# Changing a minibinder against an ArsR/SmtB family transcription factor

The target is an ArsR/SmtB family transcription factor from Rhodospirillales.

Target sequence: MNLVAGEVSELMRALANPHRLMLLCQLVEGEKSVGELAEALDLRQPTVSQHLALMRRDDLVRSRREGQVIRYRLGRPEVGRMMGFLYQTFCGPGAAAGPQADEAASDSKSE

Starting minibinder: QSPSPRSGAILFAQAFDFVVSATKKLSDDEVRALRDRSVNLARRQGSEEGERFMRSLFDDVLAYRAAQ

Structure prediction before any mutation:
Amino acid sequence: MNLVAGEVSELMRALANPHRLMLLCQLVEGEKSVGELAEALDLRQPTVSQHLALMRRDDLVRSRREGQVIRYRLGRPEVGRMMGFLYQTFCGPGAAAGPQADEAASDSKSE
Amino acid sequence: QSPSPRSGAILFAQAFDFVVSATKKLSDDEVRALRDRSVNLARRQGSEEGERFMRSLFDDVLAYRAAQ
């Protein structure tokens, strides 16, 4: 029925980079700092920072400075689109509607 | 170390490993239902790229499971 908490947590332990996809899922919800990501996944900030640095090299995430805080977002547009579909499939019911914000782009007309 | 427009391929590989593990206790019918849901979501949003990605991802997972 639901694949959410228990199986996702078990999967994260089994993968070589178990937290990267979950971090990407968190960024589907919007830009987040290292602290926000660490809290959301119950991880230590240095661990999160290391994953983000590696994923930034692959353009899976991008960053910007906001005052004294660095905020991360999904990188290339196609990464964002693919993560939106993965998020709705695996990352929980409440956030499953995150991509609904692009309802205007639902291809309203066939021009 | 060279920048690459391979972000989608890297994401696909990470997603494959994730889906195999996340669906370990599901039946093939349940995995197909997840595939269909994901593909239909992409289709409704007009994303042929998303449709291909999700279909390929889950079909590869199903093929992997069948070889087990």

All structures here are modelled, so every effect on binding is a prediction rather than a measurement.

## What does A22I/L34R/S38T do?

Predicted affinity falls. In the starting binder, A22 rests against target F90, L34 grazes target T89 and F90, and S38 hydrogen-bonds to target T89. The variant cannot be placed reliably, so its new contacts are unknown. A charged arginine may be poorly suited to the nonpolar surroundings of target F90.

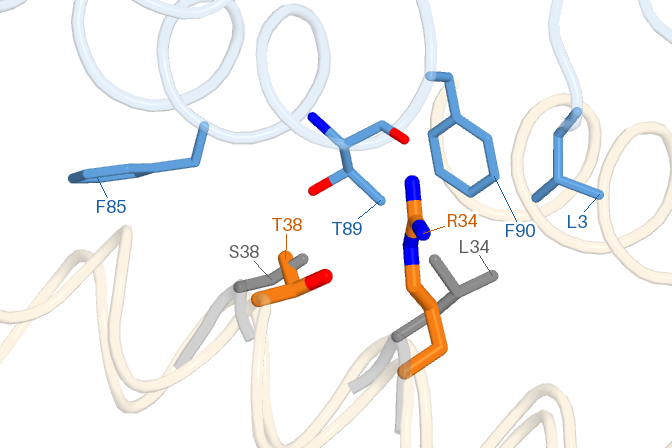
L34R/S38T overlaid on the earlier pose near target F85, T89 and F90, with old side chains in gray, new ones in orange and target residues in blue. These views use one predicted model apiece and draw its polar contacts as dashes; the description keeps to bonds found in a majority of the models.

## How does F18W/S21E/A22K fare?

It underperforms the start in silico, with no dependable binding pose. Binder F18 originally touches target L21 and F90, A22 shares that F90 contact, and S21 has no lasting partner. A larger ring and a charged lysine could each disturb this hydrophobic patch.

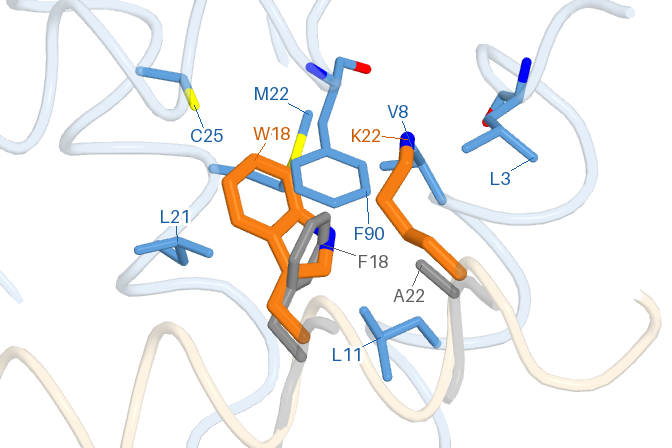
F18W/A22K on the earlier pose, with target residues including L21, M22 and F90.

## What about P5E/A22K/L26A?

The modelled interaction gets weaker, and the binder's placement is uncertain. Of the three original residues, only A22 has a steady partner, target F90. Lysine beside that ring is again a suspect, although shortening binder L26 might also unsettle its loop.

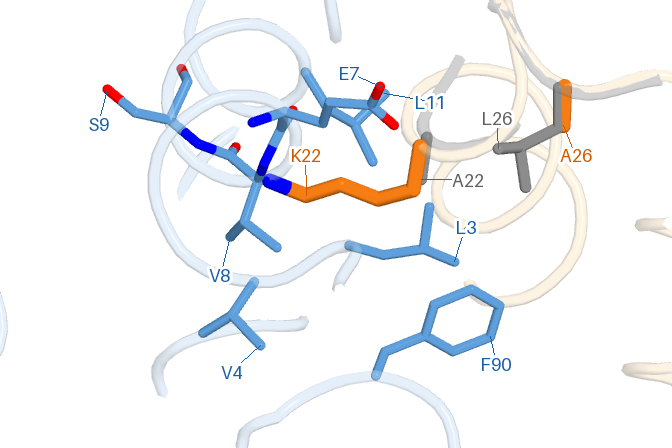
A22K/L26A on the earlier pose, with target residues including V4, V8 and F90.

## Where does D17V/R37Q/L41V lead?

Predicted affinity is lower than for the start. Binder L41 lies against target F85 and Q88, while R37 only brushes the target and D17 makes no regular contact. The shorter valine may not reach as far as L41 does, but there is no trustworthy pose to check this against.

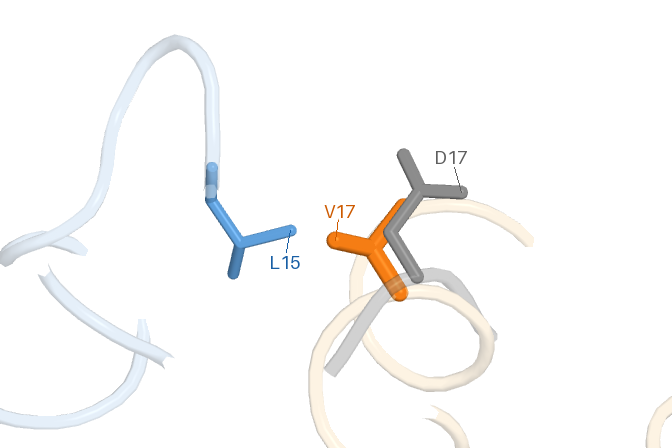
D17V superimposed on the earlier pose, beside target L15.

## Does S38A make a difference?

Predicted affinity stays about level, so the start remains the running best. Removing the binder's hydroxyl replaces a hydrogen bond to target T89 with simple packing. Elsewhere, binder Q14 picks up a contact with target A16, and binder D17 forms a salt bridge with target R13. The hydrogen bond seems dispensable, though these gains may offset its loss.

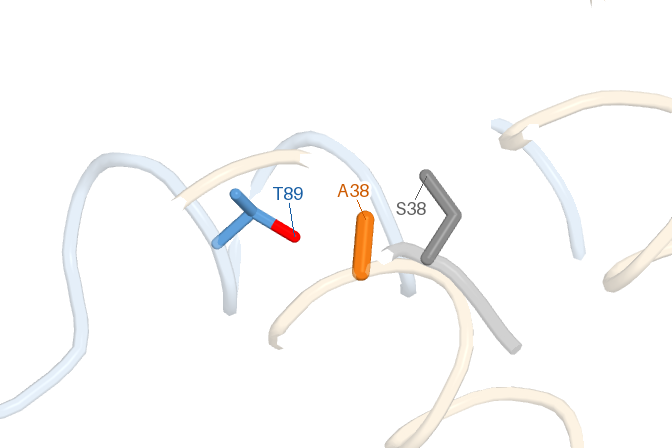
S38A next to target T89.

## What happens with Q14E/S21N/F53N?

The combination is computed to be unfavorable and yields no convincing pose. In the starting binder, F53 sits against target M82, Q14 skims target R20, L24 and L60, and S21 lacks a stable contact. Exchanging an aromatic ring for a small, polar asparagine plausibly sacrifices the methionine contact, though the other changes may contribute.

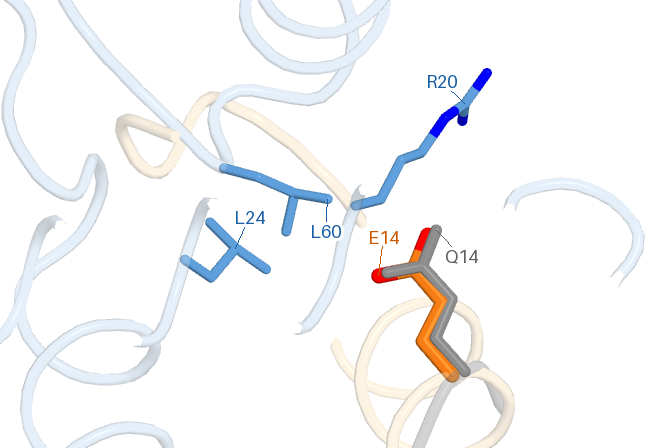
Q14E on the earlier pose, among target R20, L24 and L60.

## How does G8L/Q14Y/S47D compare?

Predicted affinity rises sharply, and this variant becomes the running best with all three changes carried forward.

On the binder's first helix, G8 has no steady partner, whereas leucine reaches target E78 and V79. Tyrosine turns the glancing contacts of Q14 into a hydrogen bond with target R20 and packing against R20, M55 and L60. Its ring and hydroxyl suit a site that mixes nonpolar and charged groups. In the binder's loop, D47 keeps serine's contact with target F85 and adds a salt bridge to target R81.

Binder L34 also settles against target F90, while binder A15 loses target L86 and binder S38 loses its hydrogen bond. Each change adds a plausible interaction, so none can take sole credit.

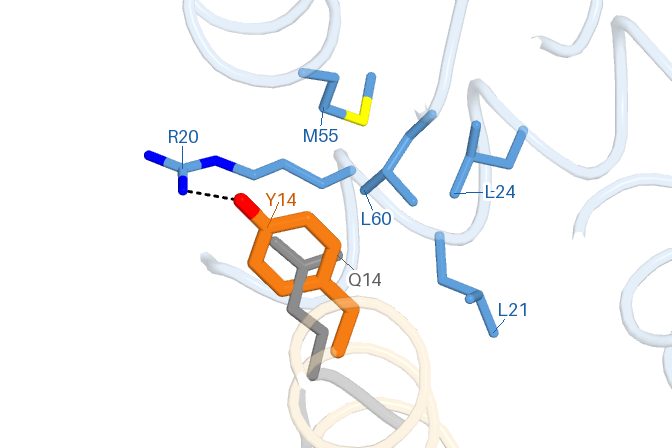
Q14Y with target R20, L21, L24, M55 and L60.

## What follows from Y14F/V19F/L34I?

The modelled interaction gets much weaker than that of the running best, and no reliable pose emerges. Phenylalanine lacks the hydroxyl that lets binder Y14 bond to target R20. Binder V19 and L34 both contact target F90, where extra bulk or different branching could spoil the fit. Either effect might account for the drop.

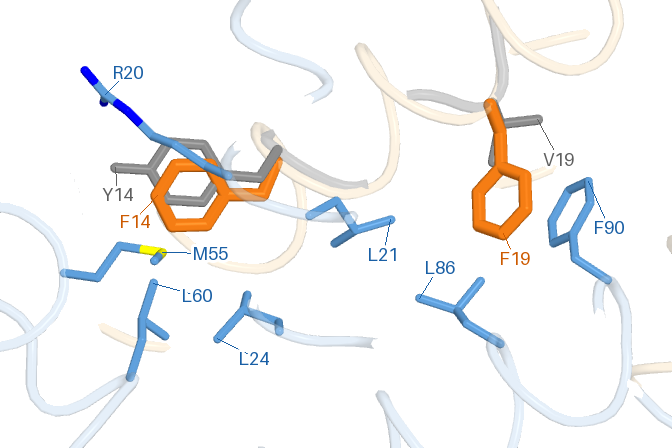
Y14F/V19F on the earlier pose, with target residues including R20, M55, L60 and F90.

## What is the effect of E49Y?

Predicted affinity falls. Binder E49 forms a salt bridge with target R81, and tyrosine gives this up to lie against target M82. Because the change is made alone, it suggests that charge pairing is worth more here than the added aromatic contact.

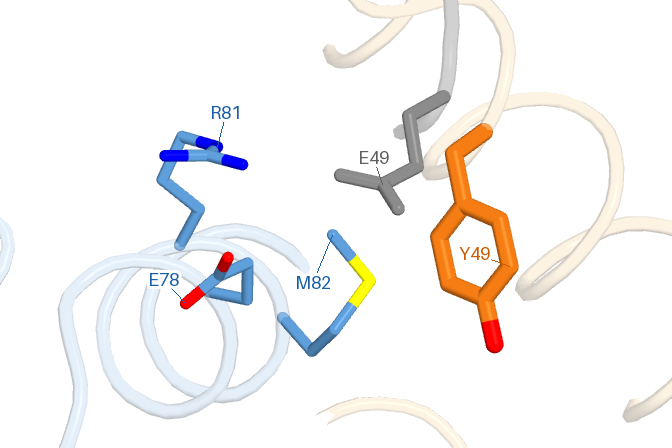
E49Y with target E78, R81 and M82.

## How does R6I/M54Y/L57W turn out?

It underperforms by a wide margin in silico and cannot be positioned with confidence. Isoleucine cannot keep the salt bridge between binder R6 and target D58. Binder M54 fits against target F85 and L86, and binder L57 just reaches the latter, so two large rings may also crowd that surface.

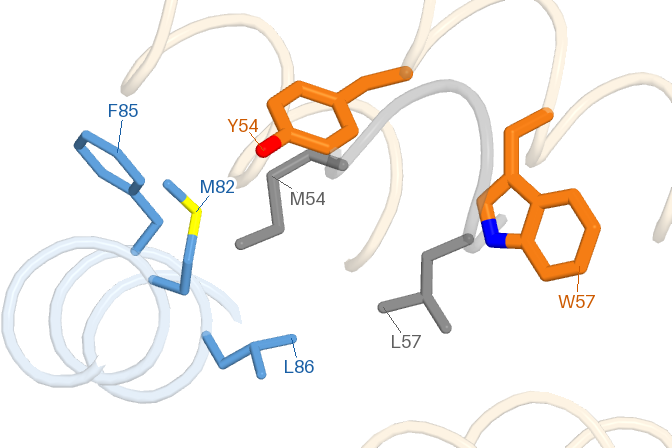
M54Y/L57W overlaid on the earlier pose, beside target M82, F85 and L86.

## What comes of A22F/K25G/Q45A?

Predicted affinity is higher, and all three changes join the running best. Binder F22 touches target F90 as alanine does, A45 keeps glutamine's contact with target F85, and loop position 25 has no steady partner either way.

With the same partners before and after, the cause is unclear. Phenylalanine may offer target F90 a broader nonpolar face, but the earlier variant containing A22I cautions against assuming that any larger hydrophobic residue will do.

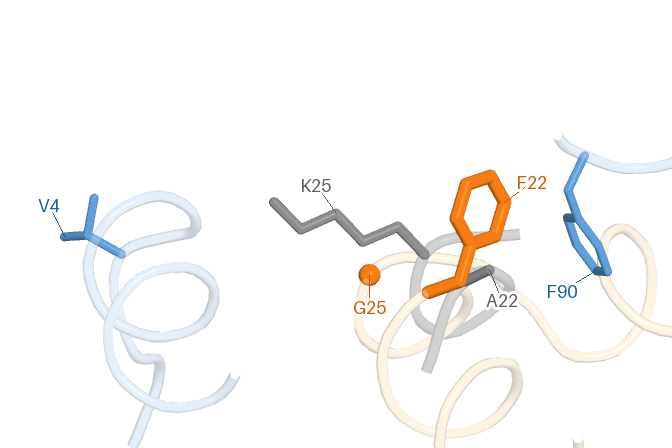
A22F/K25G with target V4 and F90.

## Does S21E/L26S/R44D matter?

The modelled interaction is essentially unchanged, and the changes are not kept. None of these binder positions holds a lasting target contact before or after. This tolerance hints that S21E was not the main problem in F18W/S21E/A22K, although the surrounding sequence now differs.

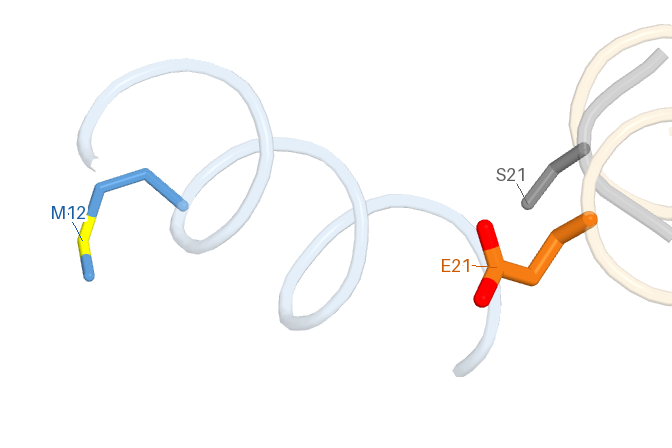
S21E shown with target M12.

## And V19L/R44Y/F58M?

This variant performs about the same in silico, leaving the running best in place. Binder positions 19 and 58 still contact target F90, and position 44 remains unengaged. Binder A15 regains target L86, while binder D17, F18 and M54 lose contacts with target N17, F90 and M82, respectively. The patch around F90 appears to accept modest hydrophobic swaps.

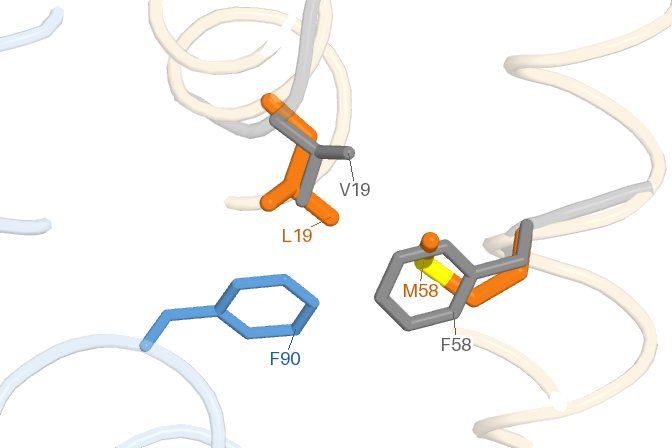
V19L/F58M beside target F90, with the old binder laid onto the new pose.

## What does F22W/R37I/A42V do?

Predicted affinity falls steeply, leaving no credible pose. In the running best, binder R37 hydrogen-bonds to the backbone of target Q88 and G94 and lies along T89 and A95. An isoleucine side chain cannot make those bonds. Tryptophan may also be too large where binder F22 meets target F90, as may valine where binder A42 meets target F85.

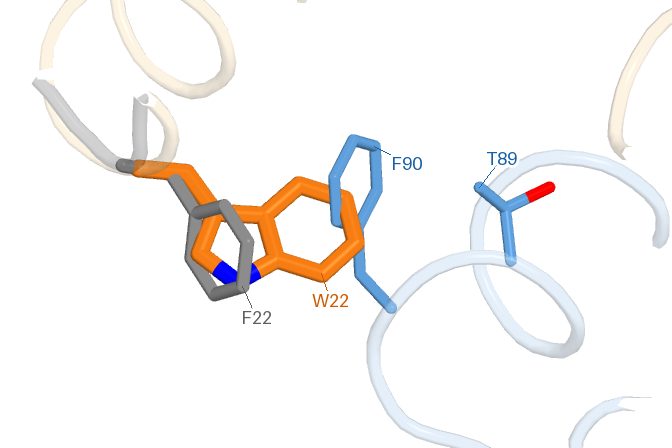
F22W on the earlier pose, near target T89 and F90.

## How does R37A/D47E/F58R fare?

It is computed to be strongly unfavorable, and its binding geometry is unresolved. Alanine removes the side chain with which binder R37 bonds to the target backbone. Glutamate keeps the charge of binder D47 but lengthens its reach toward target R81, while arginine puts a charge where binder F58 meets target F90. Both recent variants lacking R37 fare very poorly, but neither isolates its role.

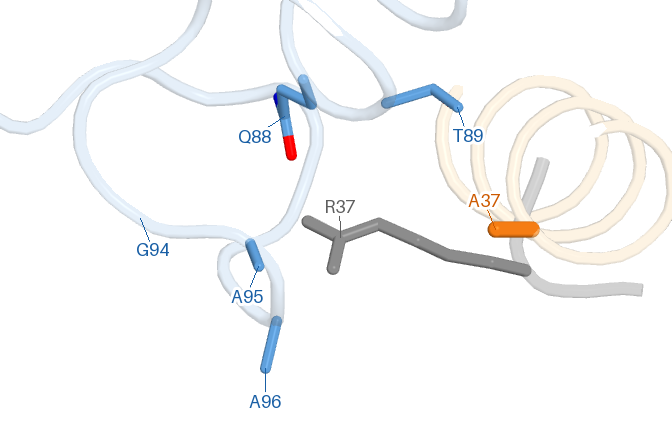
R37A on the earlier pose, with target Q88, T89, G94, A95 and A96.

## What does P5E do on its own?

The modelled interaction gets stronger, and the change is kept. Neither proline nor glutamate has a steady target partner. Binder S4 also loses its packing against target R76, and binder D17 its hydrogen bond to target N17, so the contacts do not explain the gain.

Glutamate may suit the start of the first helix, where negative charge complements the helix dipole. The result also points toward A22K or L26A as the problem in P5E/A22K/L26A, albeit in a different background.

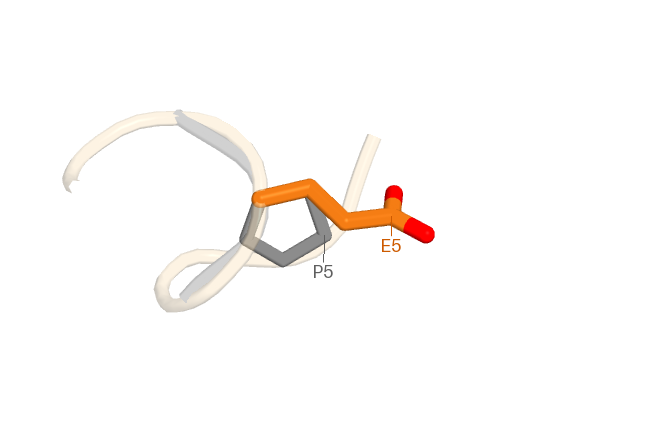
P5E with the old binder laid onto the new pose and no target residue close enough to draw.

## The design with P5E/G8L/Q14Y/A22F/K25G/Q45A/S47D

The best design overall is: QSPSERSLAILFAYAFDFVVSFTKGLSDDEVRALRDRSVNLARRAGDEEGERFMRSLFDDVLAYRAAQ

Its predicted affinity is far higher than that of the start, and its interface is modelled with confidence.

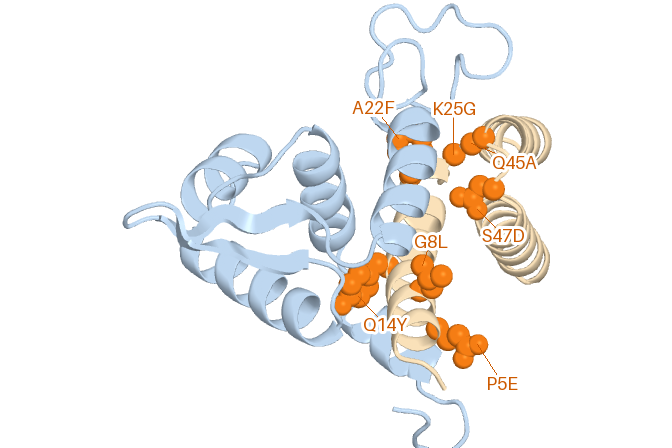
The whole final complex, with the target in pale blue, the binder in pale orange and side chains that differ from the start as orange spheres.

## What does this target want from a binder?

The predictions favor a broad hydrophobic face. Binder F18, V19, F22, L34 and F58 gather around target F90, while binder L8, L11, F53 and M54 together cover target V79, M82, M83, F85 and L86. Small alanines at binder positions 42 and 45 sit against target F85. Tyrosine at binder position 14 supplies both a ring for target M55 and L60 and a hydrogen bond to target R20.

Around that face, the models favor complementary charges: binder D47 and E49 for target R81, binder R6 for target D58, and binder D17 for target R13. Single changes support glutamate at binder positions 49 and 5, whereas the other preferences rest on grouped changes or contacts alone. Binder R37 may be worth keeping too, although it is not among the final design's steady contacts.

There appears to be latitude at binder positions 21 and 44, for alanine at 38, and for leucine at 19 together with methionine at 58. The predictions argue against placing positive charge beside target F90, giving up the salt bridges, or stripping the ring from binder F53 or the hydroxyl from Y14. They also disfavor the variants that put tryptophan at binder positions 18, 22 or 57, where it may be more than the surface can accommodate.